# Reading a minibinder's interface with an archaeal PRC-barrel protein

The binder covers a surface of its target, a PRC-barrel domain-containing protein from Archaea, that includes an exposed strand edge, a loop leading to a tryptophan, and a short helix near the N-terminus. All structures and outcomes here are computed, and none of these binders has been made or assayed.

Target sequence: MVTVSKINGMKVITSDAYTLGEIDGVRMDPNAWKITHLQIDLMEDAIRDLAYKKPLLGSVRICVPVDIVNMFGDVITLKTSLQQLRDSPVCSNKKSDK

Starting binder, 93 residues: DPNEPDSEAGREAARAFFRSLIERGAEQGFSPEQFRELLEQLFGNVPFASFADGAPAGNGEIIEIPLSFLEVLERYANEDVDDIMREFEEAIR

A model of the two together, with the target as the first chain:
């Protein structure tokens, strides 16, 4: 079957053209009926460059608030640079670390 | 496997999940048309800035929607969103 999924494998790219990784989901506030965050499965380079610890198994997932998203099209672009992401709070998986 | 978007079980789990979200949104006063707008913003090349307005101040509840469920939504949005919305509207009356 030739089914083209745009969202599967969609890259998330900073304002300075750094590829962070791929979209891995979203977070929603069901009472406000709004998407609040994108979840990103980081590439290995991004794990290191954002100073997260690399787990023995699996990957590092972060989320970013949607207000820093610039474009949601063929790729996802952010309004912030890699260094600005390093300096800003990002949510973590509430029960991650396994 | 209900977590696989290509399986029948996975598609049915995603449909049930999104139907329950629609029903919950209707209880809060949101319409199926607002759900359609959300689908179009996620999958239809609409500028993303409109998502930024809804910063929640409620009880802090967060629902995670995994990529596999988003892939099911993407399929519906690309193939026949009007039929999906009609089905959901009939389910919630």
């Amino acid at each position: 079957m030739v089914t083209v999924s745009k969202i599967n494998g969609m890259k998330v790219i900073t304002s300075d053209a750094y590829t962070l990784g791929e979209i891995d989901g979203v977070r929603m506030d069901p009472n406000a009926w709004k998407i609040t965050h994108l979840q990103i499965d980081l590439m290995e380079d991004a794990i290191r460059d954002l100073a997260y610890k690399k787990p023995l198994l699996g990957s590092v997932r972060i989320c970013v608030p949607v207000d820093i998203v610039n474009m949601f099209g063929d790729v996802i672009t952010l309004k912030t640079s890699l260094q600005q992401l390093r300096d800003s709070p990002v949510c973590s998986n509430k029960k991650s670390d396994k | 496997d209900p977590n696989e978007p290509d399986s029948e079980a996975g598609r049915e789990a995603a449909r049930a999940f999104f139907r329950s979200l629609i029903e919950r949104g209707a209880e809060q006063g949101f319409s199926p048309e607002q759900f359609r707008e959300l689908l179009e913003q996620l999958f239809g090349n609409v500028p993303f800035a409109s998502f930024a307005d809804g910063a929640p101040a409620g009880n802090g509840e967060i629902i995670e929607i995994p990529l596999s469920f988003l892939e099911v939504l993407e399929r519906y949005a690309n193939e026949d969103v009007d039929d999906i919305m009609r089905e959901f509207e009939e389910a919630i009356r």

At the start, the binder's strand pairs with target Val26 and Met28. Its first two helices meet target Trp33, and its third lies against target Ser5, Ile7 and Asn8. Each design makes substitutions in the incumbent, the best binder so far.

## The helices and their neighbours

Q: What do Leu38→Asn, Glu40→Arg and Leu70→Met do together?

A: The design scores above the start and becomes the incumbent. In helix 2, Asn38 gains contact with target Trp33, while position 40 stays off the interface. In helix 3, position 70 trades target Val26 for Val4 and Ser5, perhaps helped by methionine's flexible reach. No single substitution can take the credit.

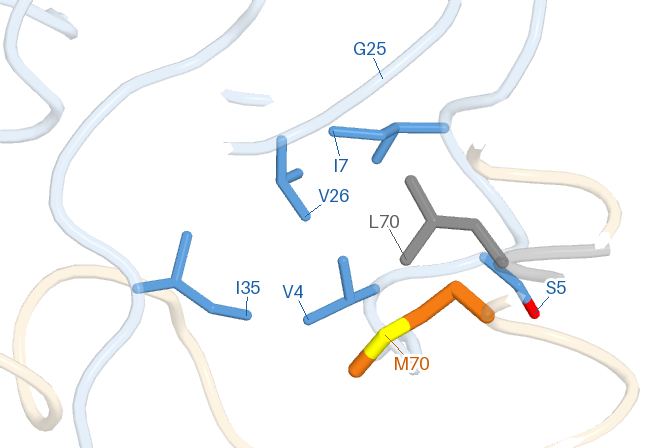
Leu70→Met is shown with the old side chain gray, the new one orange, and target residues, including Val4, Ser5 and Val26, blue. Each close-up shows one of several predicted models, with close polar atoms joined by dashes; the discussion ignores those that don't recur across predictions.

Q: How does Asn38→Asp fare with Phe48→Glu?

A: It scores far below the incumbent, with no reliable placement on the target. Asn38 had touched target Trp33, and loop residue Phe48 target Ile7 and Phe72. Both substitutions bring negative charge near hydrophobic groups, but this design cannot separate their effects.

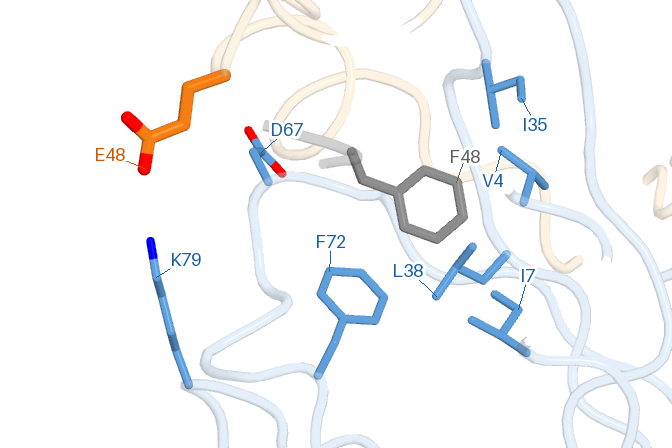
An overlay shows Phe48→Glu near target Ile7, Ile35 and Phe72.

Q: What if Phe48→Glu comes with Arg24→His and Ala55→Pro?

A: This scores far below the incumbent. In helix 1, His24 keeps arginine's contact with target Pro30 but loses its hydrogen bond to target Asn31. Glu48 leaves target Ile7 and Phe72 and only grazes target Met1, while position 55 lets go of target Ala32. New hydrogen bonds elsewhere evidently do not compensate.

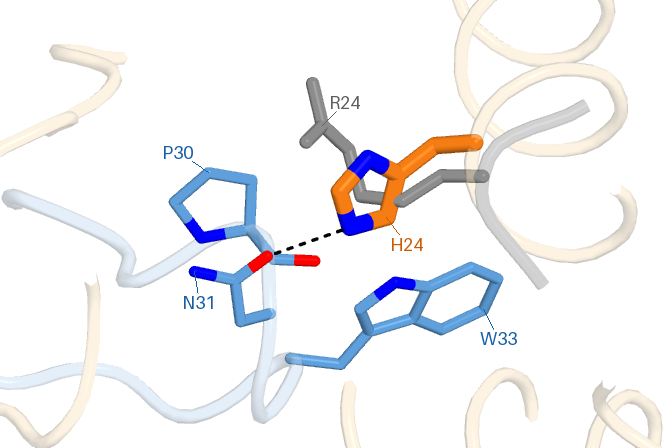
Arg24→His appears beside target Pro30, Asn31 and Trp33.

## The strand and its surroundings

Q: What follows from Phe51→Asp, Gly58→Asn and Ile63→Glu?

A: The design falls far below the incumbent, and its position becomes uncertain. Previously, Phe51 lay against target Ile35, Gly58 skimmed target Asp29, and strand residue Ile63 paired with target Met28 while touching target Pro30. Charging two hydrophobic contact residues is a plausible cause.

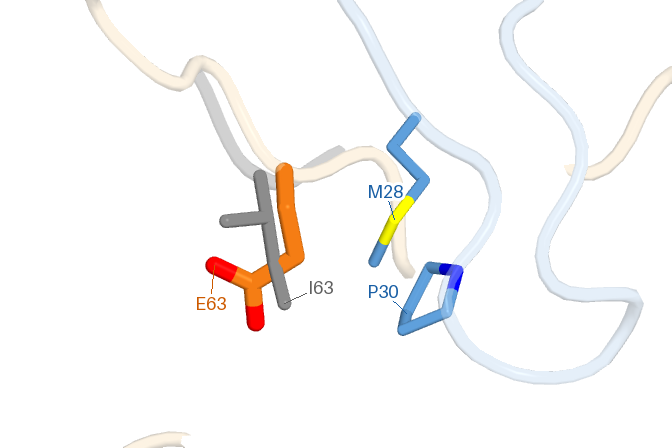
Ile63→Glu is drawn with target Met28 and Pro30.

Q: What does Ile62→Leu do alone?

A: It scores above the incumbent and is carried forward. Just before the strand, Leu62 keeps the contact with target Arg27 and adds target Asp29. Moving the side chain's branch outward may fit this surface better, though hydrogen bonds also shift elsewhere.

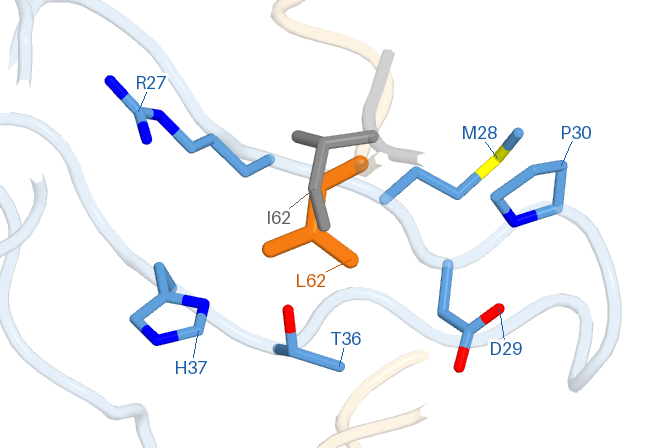
Ile62→Leu sits by target Arg27, Met28 and Asp29.

Q: And Pro66→Ser, in the strand?

A: It scores about level with the incumbent, so proline stays. Both residues merely brush target Asp24 and Gly25, suggesting that the proline ring is dispensable.

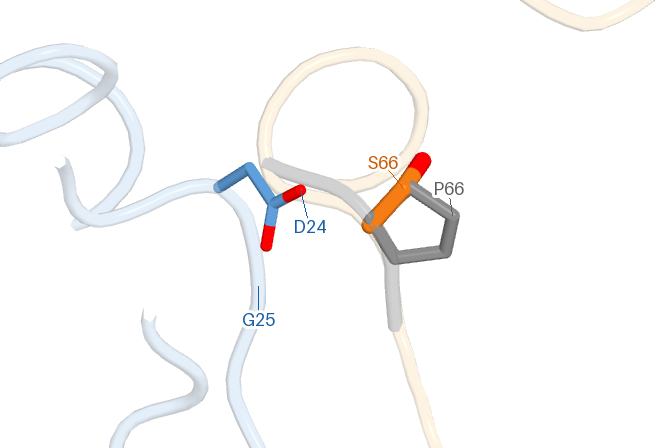
Pro66→Ser is shown opposite target Asp24 and Gly25.

## Helices 1 and 2 and the long loop

Q: How does Asn38→Asp fare by itself?

A: It scores far below the incumbent, and no dependable complex emerges. Asn38 had rested against target Trp33. Aspartate is similar in size, and the starting leucine also allowed a complex, so negative charge here is the likely problem.

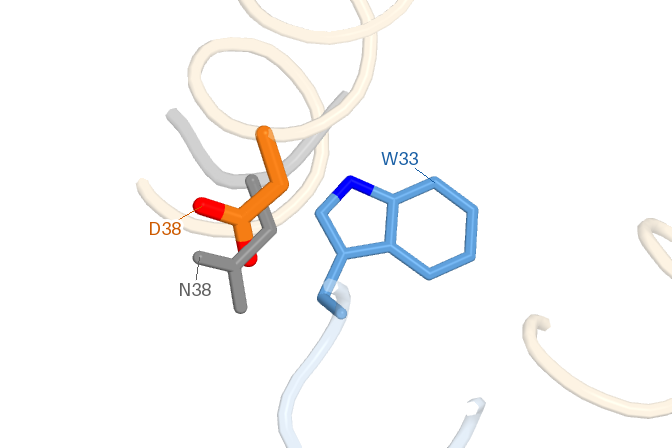
Asn38→Asp appears next to target Trp33.

Q: What if Ala52→Pro and Pro66→Ser accompany Asn38→Asp?

A: The result is far below the incumbent, without a trustworthy placement. Loop residue Ala52 had touched target Thr36 and made a backbone hydrogen bond with target Ile35. Proline, which lacks an amide hydrogen, could disturb that pairing, but Asp38 alone already produces a large drop.

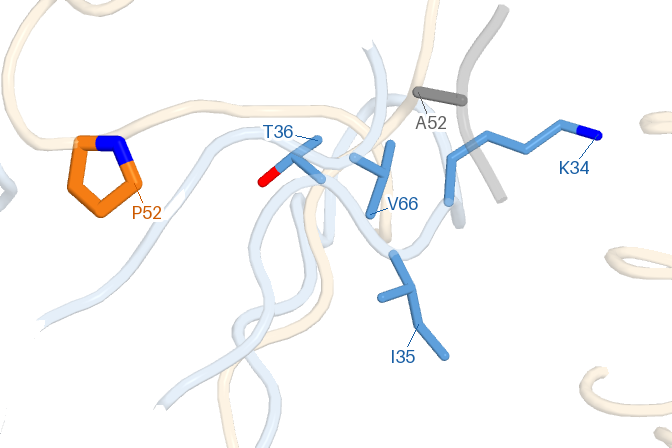
An overlay places Ala52→Pro near target Lys34, Ile35 and Thr36.

Q: What happens with Phe17→Trp in helix 1?

A: The design scores far below the incumbent. Tryptophan presses against target Met28, which phenylalanine hardly reached. However, binder Gln28 loses hydrogen bonds to target Pro30 and Trp33, and binder Leu42 leaves that tryptophan as binder Leu39 meets it. The larger ring may displace the helices.

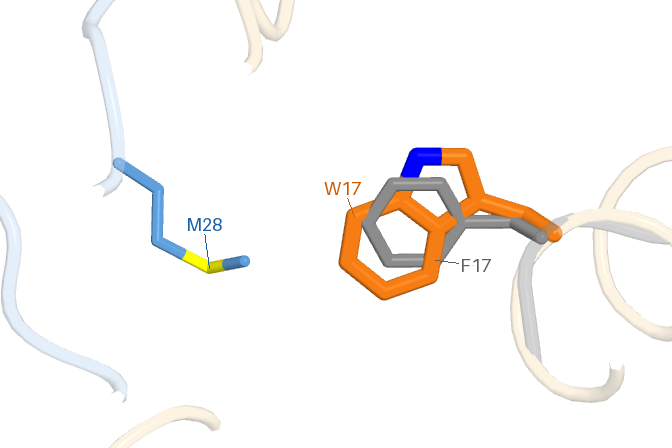
Phe17→Trp is drawn beside target Met28.

Q: How does Phe48→Glu fare with Asp53→Leu?

A: This pair scores above the incumbent, and both substitutions are kept. Asp53 had no lasting contact, whereas Leu53 meets a hydrophobic patch of target Ile35, Val66 and Phe72. Glu48 retains target Phe72 and adds target Val2, which also gains a backbone hydrogen bond with binder Val46. The loop appears to resettle, perhaps around the leucine, although neither substitution is tried alone.

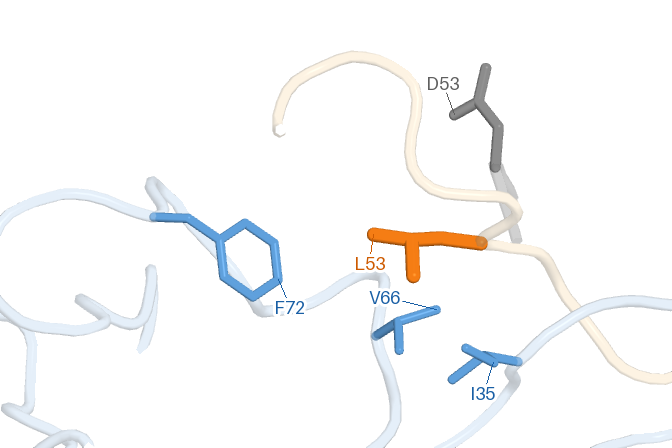
An overlay shows Asp53→Leu with target Ile35, Val66 and Phe72.

## Around helix 3 and the target's N-terminus

Q: What comes of Phe51→Ile with Leu67→Ala?

A: It scores below the incumbent. Phe51 had spread across target Val2, Thr3, Val4, Ile7 and Phe72, while isoleucine only grazes the valines. In helix 3, Ala67 keeps the backbone bond to target Asp24 but loses leucine's contacts with target Val4, Ile7, Ile23, Gly25 and Val26. Both smaller residues probably leave hydrophobic surface uncovered.

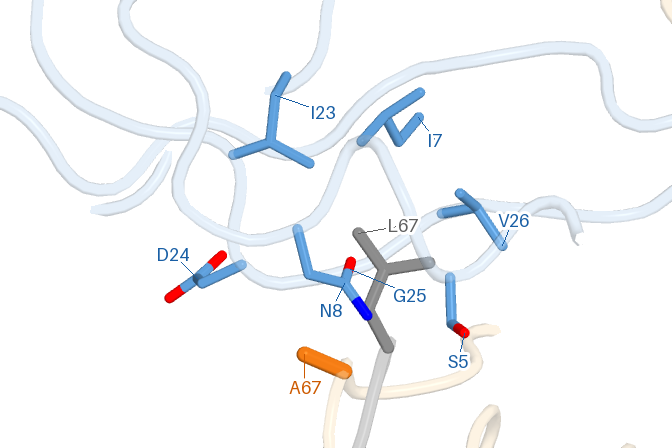
Leu67→Ala lies among target Ile7, Asn8, Ile23, Asp24 and Val26.

Q: Where does Pro66→Ile land?

A: It lands far below the incumbent, with no convincing bound arrangement. Proline's faint contacts with target Asp24 and Gly25 do not explain this. Since serine is tolerated, isoleucine's bulk or branching may be responsible.

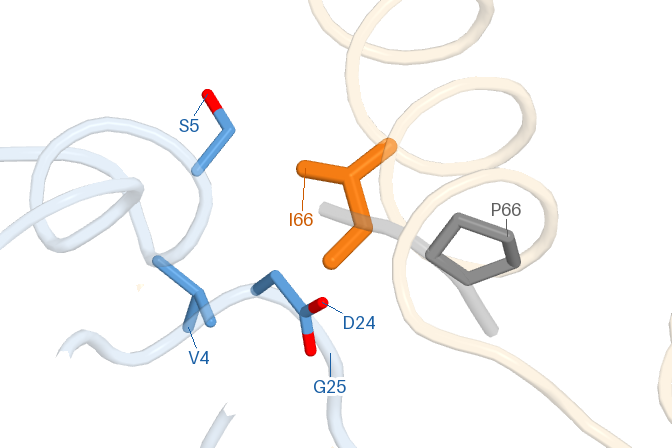
Pro66→Ile is overlaid near target Val4, Ser5, Asp24 and Gly25.

Q: What about Ile65→Met with Glu74→Asp?

A: Together they score far below the incumbent. Met65 preserves the strand's backbone bond to target Val26 and its contact with target Met28. In helix 3, Glu74 had hydrogen-bonded to target Thr3, Ser5 and the backbone of Val4 and Ser5, whereas Asp74 simply touches the threonine. The shorter acid probably cannot reach these partners.

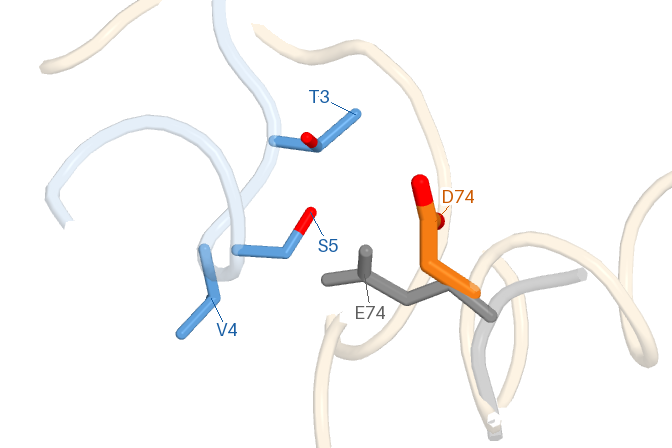
Glu74→Asp is shown with target Thr3, Val4 and Ser5.

Q: How do Gln28→Ala, Asn45→Leu and Glu74→Arg fare?

A: The design scores far below the incumbent. None of the new residues holds a steady contact. Position 28 loses hydrogen bonds to target Asn31 and Trp33, position 45 its light touch on the target's N-terminus, and position 74 its whole network. Arginine probably suits the site poorly, since the start of a helix favors hydrogen-bond acceptors and negative charge.

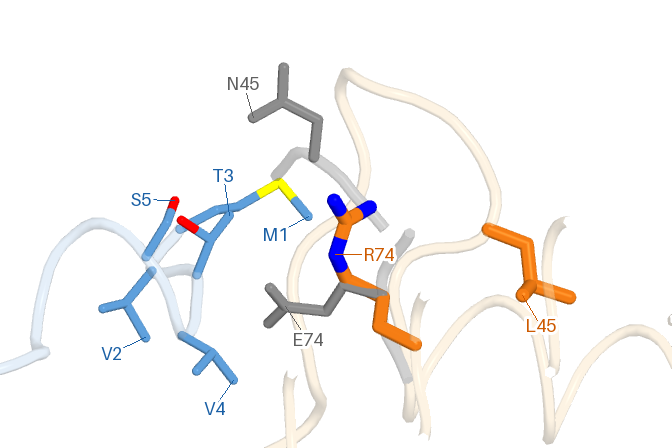
Glu74→Arg and Asn45→Leu appear alongside target Met1 through Ser5.

Q: What results from Phe30→Thr, Glu48→Phe and Glu74→Gln?

A: This combination scores far below the incumbent. Loop position 30 loses target Trp33, and position 48 moves from target Val2 and Phe72 to target Ile7, Val26 and Ile35. Gln74 loses glutamate's hydrogen bonds and just skims target Val4, suggesting that charge matters as well as length, though the other substitutions cloud the comparison.

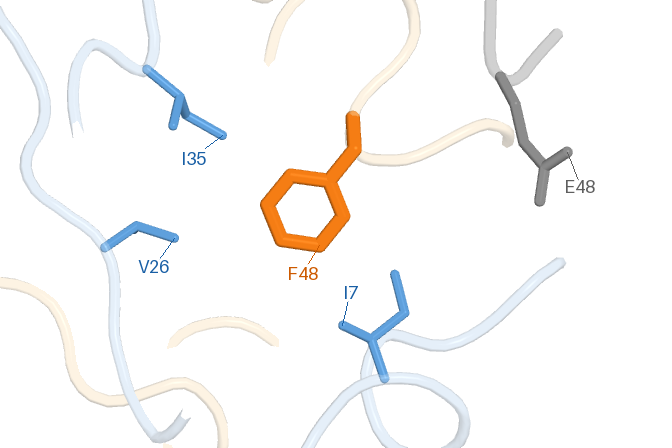
An overlay shows Glu48→Phe with target Ile7, Val26 and Ile35.

Q: What do Leu62→Tyr and Leu67→Asn do?

A: They score below the incumbent. Tyr62 keeps target Arg27 but loses target Met28 and Asp29. Asn67 touches only target Ser5 and Asn8, giving up leucine's hydrophobic contacts and the backbone bond to target Asp24. A polar amide seems ill suited there, but either substitution may contribute.

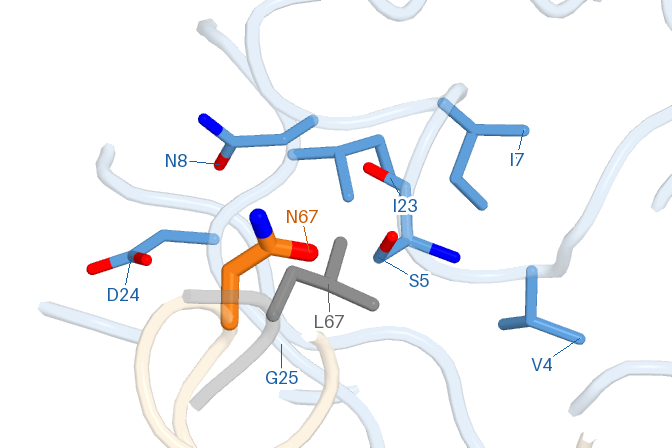
Leu67→Asn is drawn near target Ser5, Ile7, Asn8 and Asp24.

## The whole interface

The best design comes from the Phe48→Glu and Asp53→Leu step and also carries Leu38→Asn, Glu40→Arg, Ile62→Leu and Leu70→Met. It scores far above the start, with a confidently predicted interface.

Its sequence: DPNEPDSEAGREAARAFFRSLIERGAEQGFSPEQFRENLRQLFGNVPEASFALGAPAGNGELIEIPLSFMEVLERYANEDVDDIMREFEEAIR

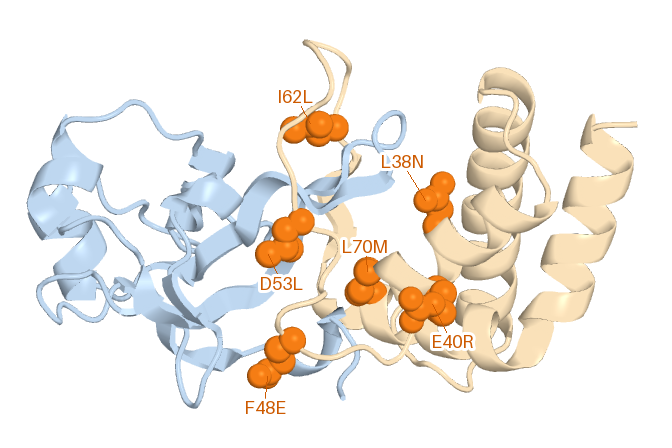
The final complex shows the target in pale blue and the binder in pale orange, with side chains that differ from the start as orange spheres.

The predictions favor backbone pairing flanked by hydrophobic side chains. Binder Ile63 and Ile65 pair with target Met28 and Val26, while the long loop pairs with target Val2 and Ile35. Around them, binder Phe51, Leu53 and Leu67 cover nonpolar patches, and leucine is preferred to isoleucine at position 62. Target Trp33 is surrounded by binder Leu21, Phe30, Phe35, Leu42 and the neutral Asn38, with a hydrogen bond from binder Gln28. At position 74, glutamate appears to have the reach and charge to cap the target's first helix.

The clearest things to avoid in the binder, each seen alone, are aspartate at 38, tryptophan at 17 and isoleucine at 66. Combined substitutions suggest that predicted binding also suffers from smaller or polar residues at 51 and 67, charge at 63, or replacing Glu74.